# Changing a nanobody against GspS-beta, one residue at a time

The target is GspS-beta, a type II secretion system pilot lipoprotein from Thaumasiovibrio.

Target sequence: MMKKTLTAILGVALLAGCASTSESDANLLAADRAEQLSRLMPLDIDKYKFVRAQSRDAVVLIEVLYGGGSKLAPSQMLAQSVINFCKDPSLRDVMGKGVHYAVTIRDIRGRPIAEQLVNEQACQQVAL

Starting nanobody, numbered sequentially rather than by an antibody scheme: QVQLQESGGGLVQAGGSLRLSCAASGRIFSYLAMGWFRKAPGKEREFVAAINRSGSIIYYADSVKGRFAFSRDNAKNTVYLQMNSLKPEDTAVYYCVASPVFTKDMDSEDYYPYWGQGTQVTVSS

Predicted starting complex, target first:
Amino acid sequence: MMKKTLTAILGVALLAGCASTSESDANLLAADRAEQLSRLMPLDIDKYKFVRAQSRDAVVLIEVLYGGGSKLAPSQMLAQSVINFCKDPSLRDVMGKGVHYAVTIRDIRGRPIAEQLVNEQACQQVAL
Amino acid sequence: QVQLQESGGGLVQAGGSLRLSCAASGRIFSYLAMGWFRKAPGKEREFVAAINRSGSIIYYADSVKGRFAFSRDNAKNTVYLQMNSLKPEDTAVYYCVASPVFTKDMDSEDYYPYWGQGTQVTVSS
């Protein structure tokens, strides 16, 4: 319920004022989205701890720590996250405007164990 | 869109070395996993190597491990495959590939939506 309200307010304000999105606009959207996600962190989902969101250019960089113990392996968790990102209207909307999400799952020693880029192309590839 | 262009293929004597390059277009290169597959006449395409977005993790097929070295330069949007101690069985068309996914099972073609046109490597005996 709160997700719909926030999405509608933000989406209406941005779409009503713009004819098209430039690269610098995508960079600003990514920075704003990373800041919004950072305020929710640290966030535990199952055995996965989402610890940081930052932006670089038009990319939202999301860091996740995993120490094991989930029934969902890291690759399965990332595959489900792609579906969830693509179905969420607010997350999908900014991807249509050139924003990408780069997710890295690391073990407790900081080593990458799974990586996923989520963008409009990824959403098109999973639309069945 | 990501477009991939291989270069550096050619003819080399057995025991020799060759370096393949793959230049990528697009602004998301630094966030993609990269790889190499090869296709020899009369054989199915086979996995050669994969590298994660930072270059910190590299997987090799057993047939090339210790002889090939995979690396990437994200500032130049380029990956390199250094091939040493080449054998006639390394003769193939080599394809640069890219994936939005990196995981321990990178040897499946299904992970790679982006493919280059291929570059021929011929190792004479």

Every gain, loss and neutral effect below, like every structure, is computed rather than measured.

## 1. I28R

What happens when I28 in the nanobody's CDR1 becomes arginine?

Result: I28R ranks lower than the reference, the best design so far, which is the starting sequence. Isoleucine rests against the target's H100 and L117, both on strands. Arginine keeps touching H100 and adds a hydrogen bond to it, but leaves L117. The new bond apparently does not pay for the lost hydrophobic contact.

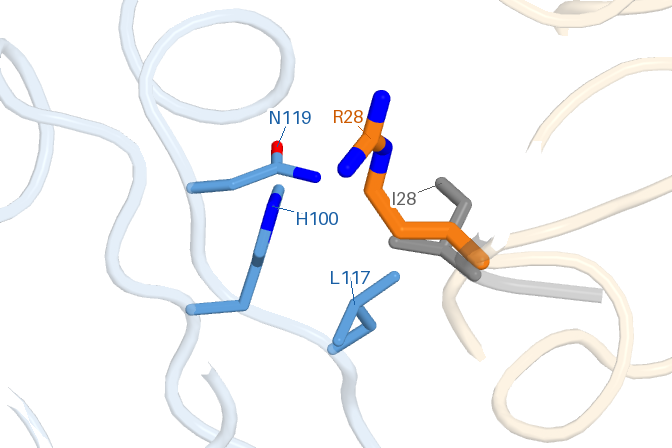
I28R with target H100, L117 and N119, showing the old side chain in gray, the new one in orange and target residues in blue. These views use one predicted model apiece and draw its polar contacts as dashes; some don't hold up in repeat predictions, and the text doesn't count them.

## 2. S56N

How does asparagine fare in place of S56 in CDR2?

Result: S56N scores below the reference. Both side chains only graze the target's loop residue P112. Elsewhere, nanobody Y31 loses contact with target A102, but the local contacts offer no clear explanation.

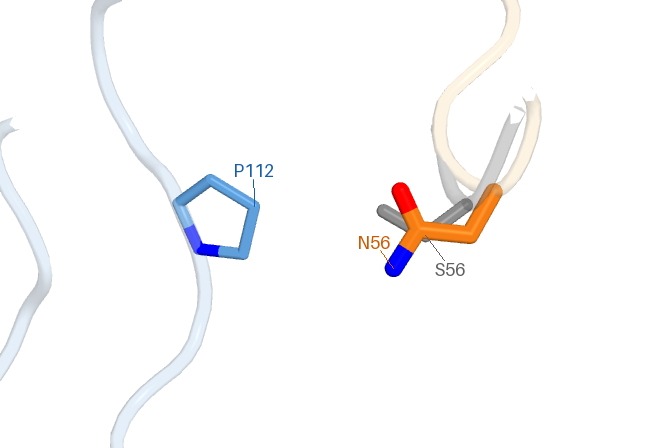
S56N beside target P112.

## 3. F102V

What does valine do in place of F102 in CDR3?

Result: F102V ranks far lower, and the mutant cannot be placed reliably on the target. F102 lies against the target's strand residue E115, and their backbones share a hydrogen bond. Valine could make that bond too, so the larger aromatic side chain may be what holds the loop in position.

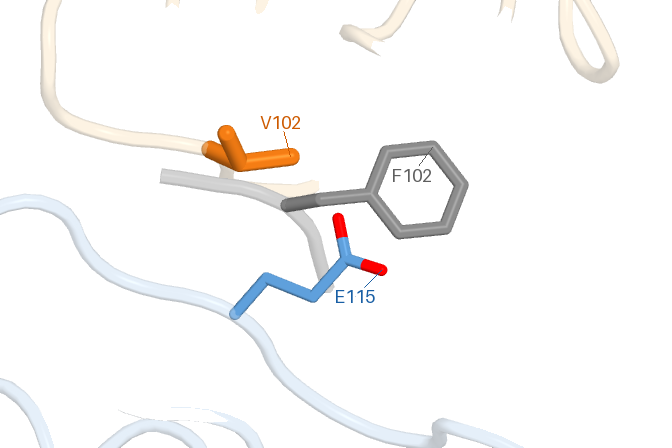
F102V with target E115.

## 4. I28E

How does an acidic side chain at nanobody position 28 compare?

Result: I28E is inferior by the score. Glutamate stays against target L117 but gives up H100, the reverse of arginine. Each charged residue keeps only part of what isoleucine touches, which suggests that a nonpolar side chain fits here better.

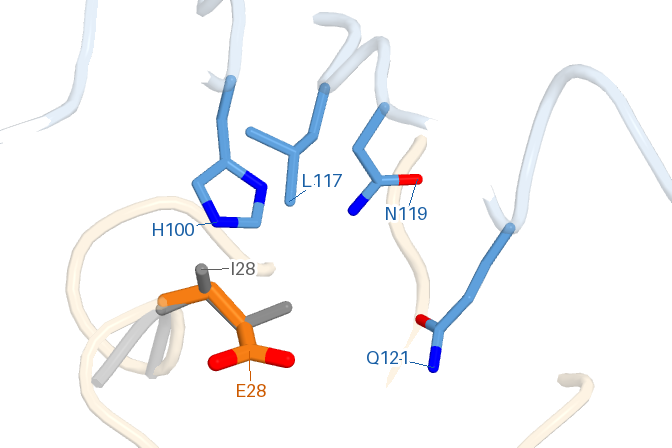
I28E with target H100, L117, N119 and Q121.

## 5. Y31R

What follows from replacing Y31 in CDR1 with arginine?

Result: The Y31R mutant scores far below the reference. Tyrosine covers a hydrophobic patch formed by the target's strand residues V59, L61, A102 and L117. With arginine, no dependable binding pose emerges. A flexible, charged side chain is probably a poor substitute for a flat ring on this greasy surface.

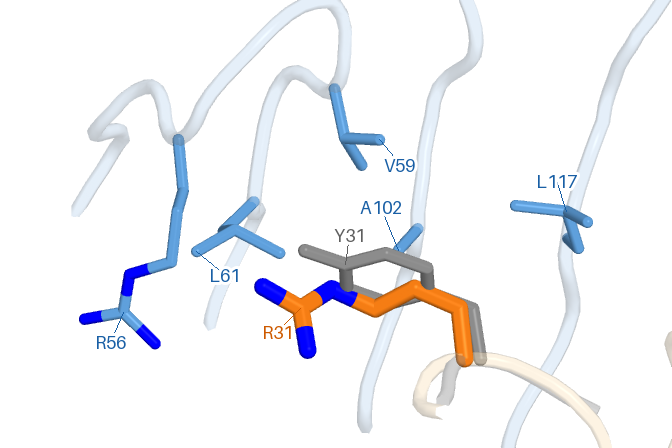
Y31R with target R56, V59, L61, A102 and L117.

## 6. Y114V

What is the effect of shrinking Y114 in CDR3 to valine?

Result: Y114V ranks about level with the reference and is not kept. Tyrosine only brushes Q121 and Q125 on a target helix, and valine makes no consistent contact. In this design there seems to be little to lose.

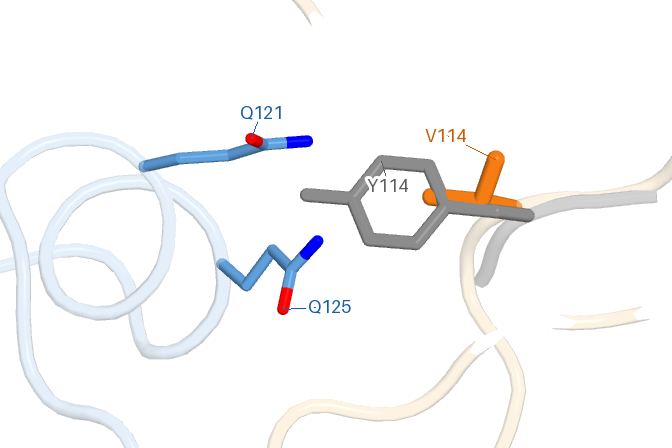
Y114V with target Q121 and Q125.

## 7. F102I

How does isoleucine do at nanobody position 102?

Result: By the score, F102I is far inferior. As with valine, the model finds no trustworthy arrangement to replace the one that pairs F102 with target E115. Hydrophobicity alone does not appear to be enough. Both replacements lack the ring and branch close to the backbone, and either feature could be responsible.

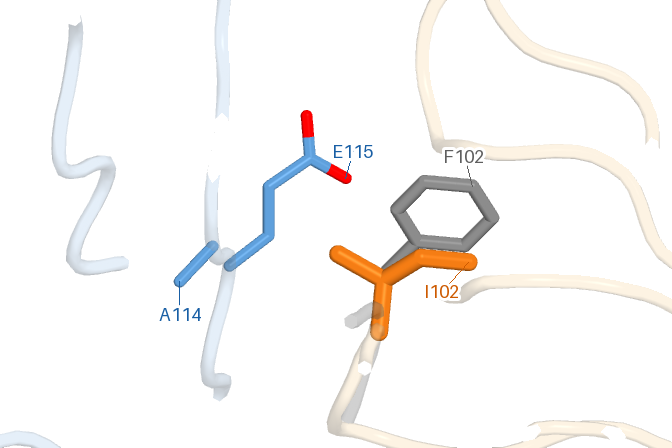
F102I with target A114 and E115.

## 8. S56Y

What about a large aromatic residue at position 56 of CDR2?

Result: S56Y ranks lower. Tyrosine trades serine's glancing contact with target P112 for an equally faint one with R111. Nanobody Y31 loses target A102, and nanobody R53 loses its hydrogen bond to the backbone of target Q116. Like asparagine, the bigger side chain gains nothing substantial and may unsettle its neighbors.

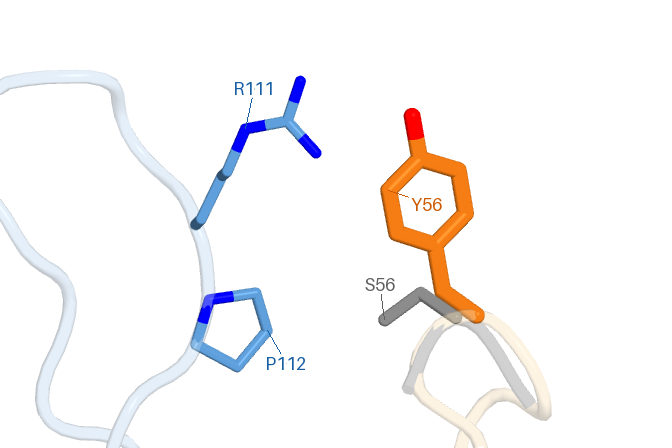
S56Y with target R111 and P112.

## 9. R53N

What does exchanging R53 in CDR2 for asparagine do?

Result: R53N scores below the reference. Arginine lies against target E115, forms a salt bridge with it and hydrogen-bonds to it through its own backbone. It also bonds to target T104 and the backbones of V103 and Q116. Asparagine keeps only hydrogen bonds to E115, and nanobody Y31 again loses target A102. Both the charge and the reach of arginine probably matter.

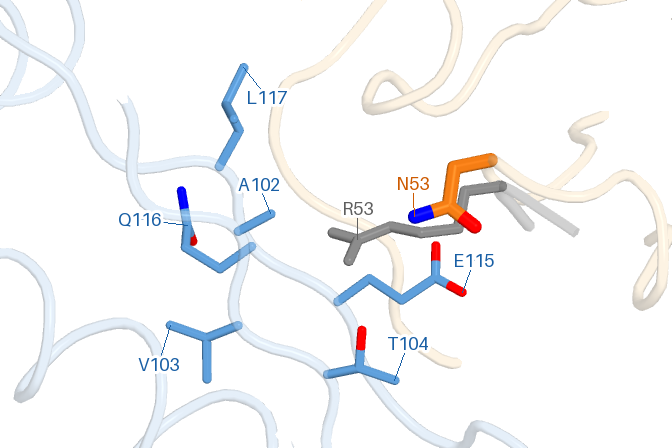
R53N with target A102, V103, T104, E115, Q116 and L117.

## 10. T103F

How does phenylalanine compare with T103 in CDR3?

Result: The T103F mutant is inferior by the score. Threonine touches S75 on a target helix, and phenylalanine reaches both S75 and A114. However, nanobody Y31 loses target A102, and nanobody P113 loses target Q125. The bulky ring may gain its local contact by shifting the rest of the interface.

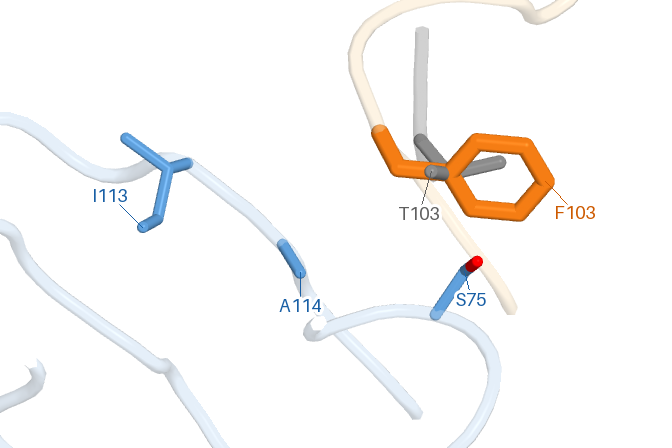
T103F with target S75, I113 and A114.

## 11. R27F

What happens when R27 in CDR1 becomes phenylalanine?

Result: R27F ranks higher and becomes the reference. Arginine forms a salt bridge with target E23, whereas phenylalanine settles against target H100. An exposed salt bridge is often worth little, and a ring beside the histidine may serve better. Nanobody Y31 loses target A102 here too, so that loss is a weak explanation for the earlier declines.

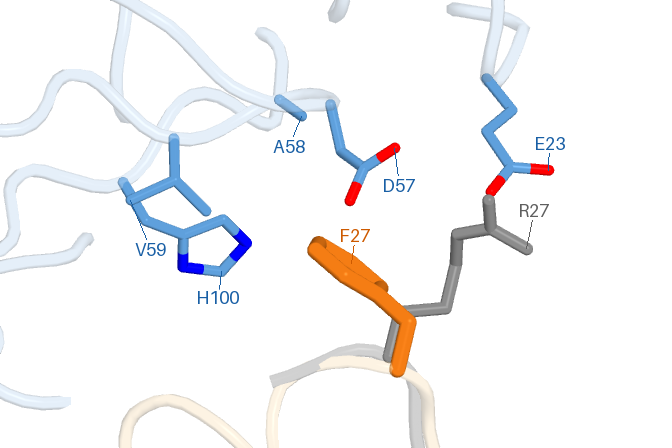
R27F with target E23, D57, A58, V59 and H100.

## 12. R53P

How does proline fare at position 53 of CDR2?

Result: R53P scores below the new reference. Proline still touches target E115, but the salt bridge and the hydrogen bond to target T104 disappear. Lacking a backbone NH, it also drops the backbone hydrogen bond to E115. Nanobody N52 and F102 stop pressing against E115 as well. Together with R53N, this suggests that arginine organizes this polar site.

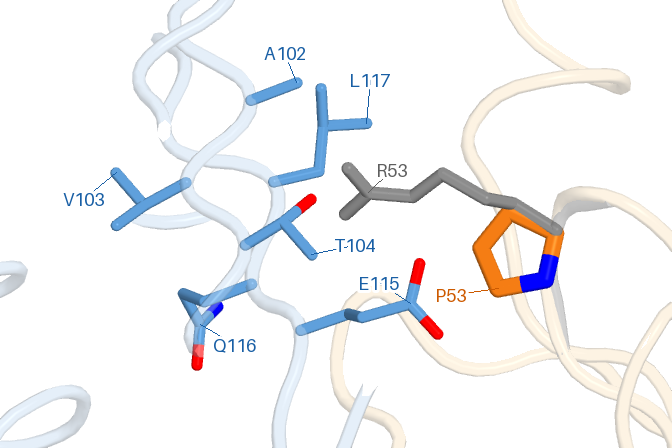
R53P with target A102, V103, T104, E115, Q116 and L117.

## 13. Y114F

What is the effect of removing the hydroxyl from nanobody Y114?

Result: Y114F ranks lower. In the current reference, tyrosine hydrogen-bonds to target Q121, while phenylalanine can only lean on it. Y114V was neutral, but that change was made before R27F, when the bond was absent. The hydroxyl therefore seems to count when it has a partner.

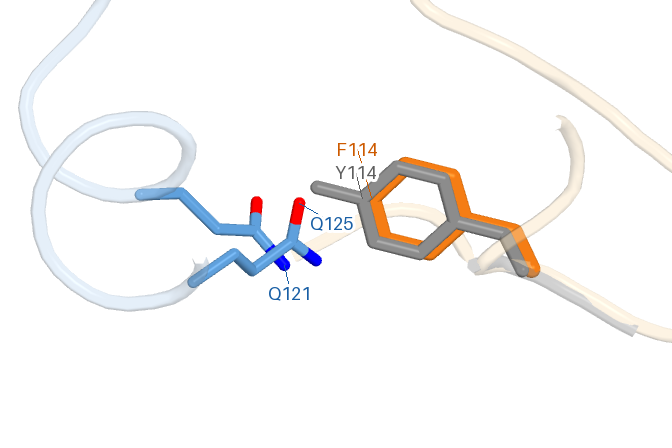
Y114F with target Q121 and Q125.

## 14. P100Y

What does tyrosine do in place of P100 in CDR3?

Result: P100Y is superior by the score and joins R27F in the reference. Proline sits against target L117 and shares a backbone hydrogen bond with it. Tyrosine preserves both interactions, adds a hydrogen bond from its backbone to target Q116, and reaches Q121 and A122 on the helix.

Nanobody V101 now touches target Q116, although nanobody Y114 loses its bond to target Q121. The gain plausibly comes from a ring that spans strand and helix, plus the backbone NH that proline lacks.

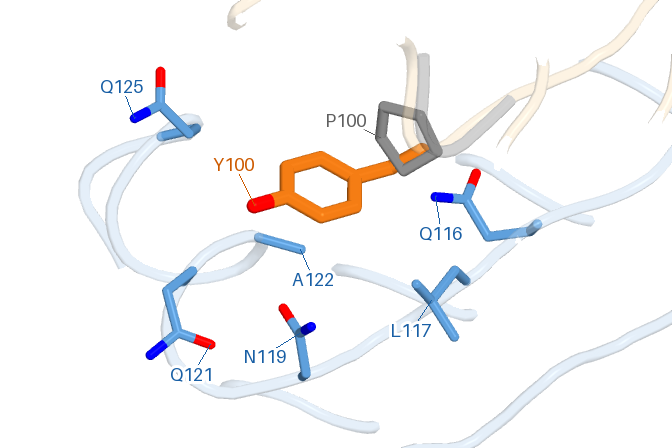
P100Y with target Q116, L117, N119, Q121, A122 and Q125.

## 15. P113F

How does phenylalanine compare with P113 in CDR3?

Result: P113F scores about the same as the reference, so proline stays. Both residues rest on target Q125, and the larger ring finds no additional partner.

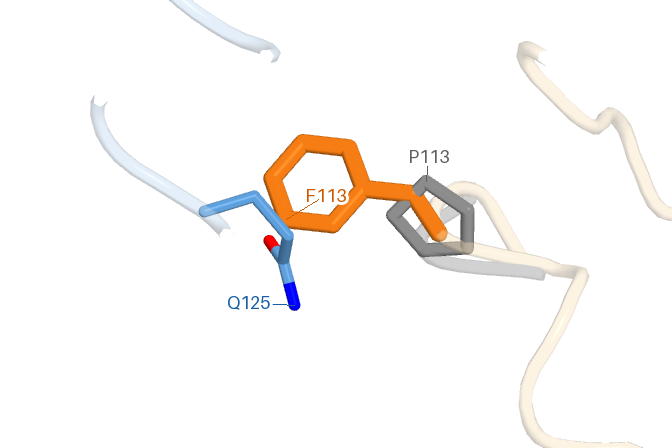
P113F beside target Q125.

## 16. T103P

What follows from placing proline at nanobody position 103?

Result: T103P ranks far lower, and its position on the target is uncertain. Threonine's contact with target S75 seems too modest to explain this. Proline restricts the backbone right beside nanobody F102, so it may disrupt that residue's pairing with the target strand.

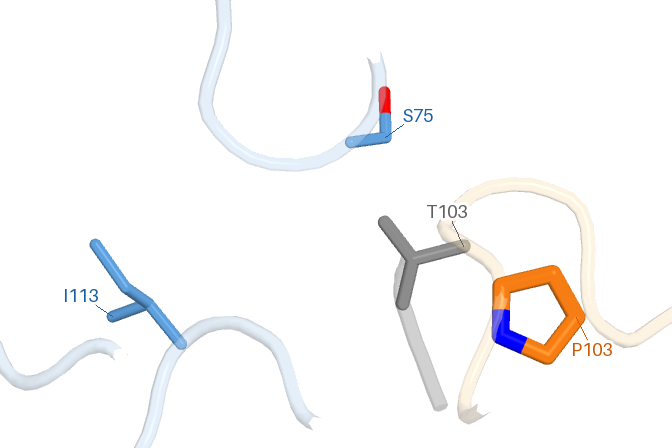
T103P laid onto the reference's pose, with target S75 and I113.

## 17. L32I

What happens when L32 in CDR1 becomes its isomer, isoleucine?

Result: L32I scores above the reference and is kept. Leucine lies against target L117, which isoleucine only skims. The gains are elsewhere: the backbone of nanobody G26 and nanobody Y100 both hydrogen-bond to target Q121, and nanobody Y31 regains target A102. Nanobody F102 loses its packing against target E115. The altered branching may let the surrounding loops seat better, though the contacts do not establish why.

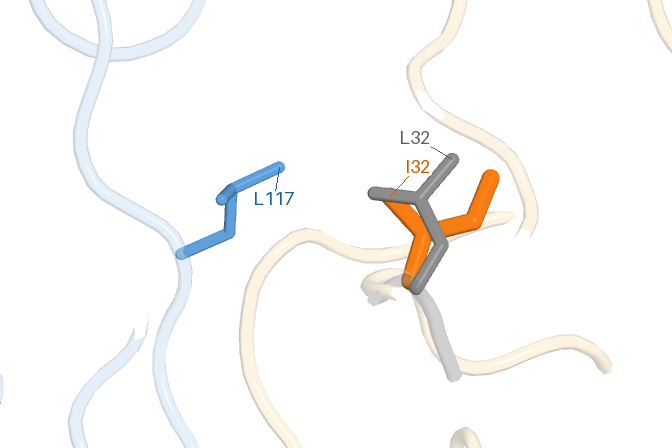
L32I beside target L117.

## The final design

The best design is R27F+L32I+P100Y. It ranks far higher than the start, and its interface is predicted with confidence.

Final sequence: QVQLQESGGGLVQAGGSLRLSCAASGFIFSYIAMGWFRKAPGKEREFVAAINRSGSIIYYADSVKGRFAFSRDNAKNTVYLQMNSLKPEDTAVYYCVASYVFTKDMDSEDYYPYWGQGTQVTVSS

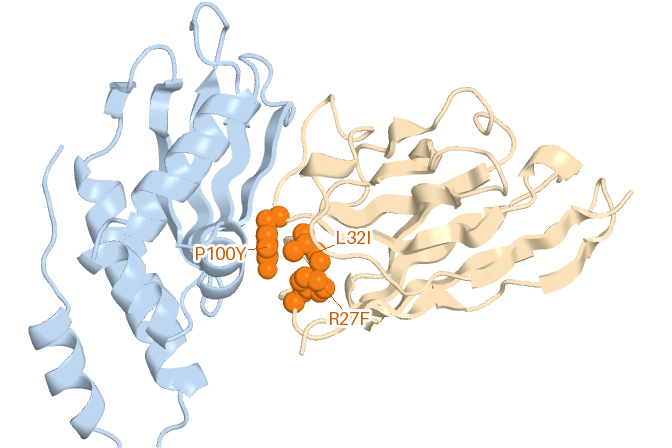
The final complex, with the target in pale blue, the nanobody in pale orange and the side chains that differ from the start as orange spheres.

## What this target wants from a binder

In CDR1, the predictions favor nonpolar and aromatic side chains. Nanobody Y31 covers the target's V59, L61, A102 and L117, and nanobody I28 meets target H100. Phenylalanine is preferred over arginine at nanobody position 27, although its contact with H100 does not persist in the final model. Isoleucine is preferred over leucine at 32, apparently for indirect reasons.

In CDR2, they favor a polar network around target E115. Nanobody N52 supplies a hydrogen bond, while the long, positive R53 forms the salt bridge and also reaches target T104 and Q116.

In CDR3, they favor backbone pairing with target E115 and L117, through phenylalanine at nanobody position 102 and tyrosine at 100. That tyrosine also reaches the target helix at Q121, A122 and Q125. Nanobody Y114 is worth keeping for its hydrogen bond, which goes to target Q125 in the final model, while position 113 accepts proline or phenylalanine.

The models argue most strongly against arginine at nanobody position 31, valine or isoleucine at 102, and proline at 103. They also disfavor charge at 28, asparagine or proline at 53, and extra bulk at 56 or 103.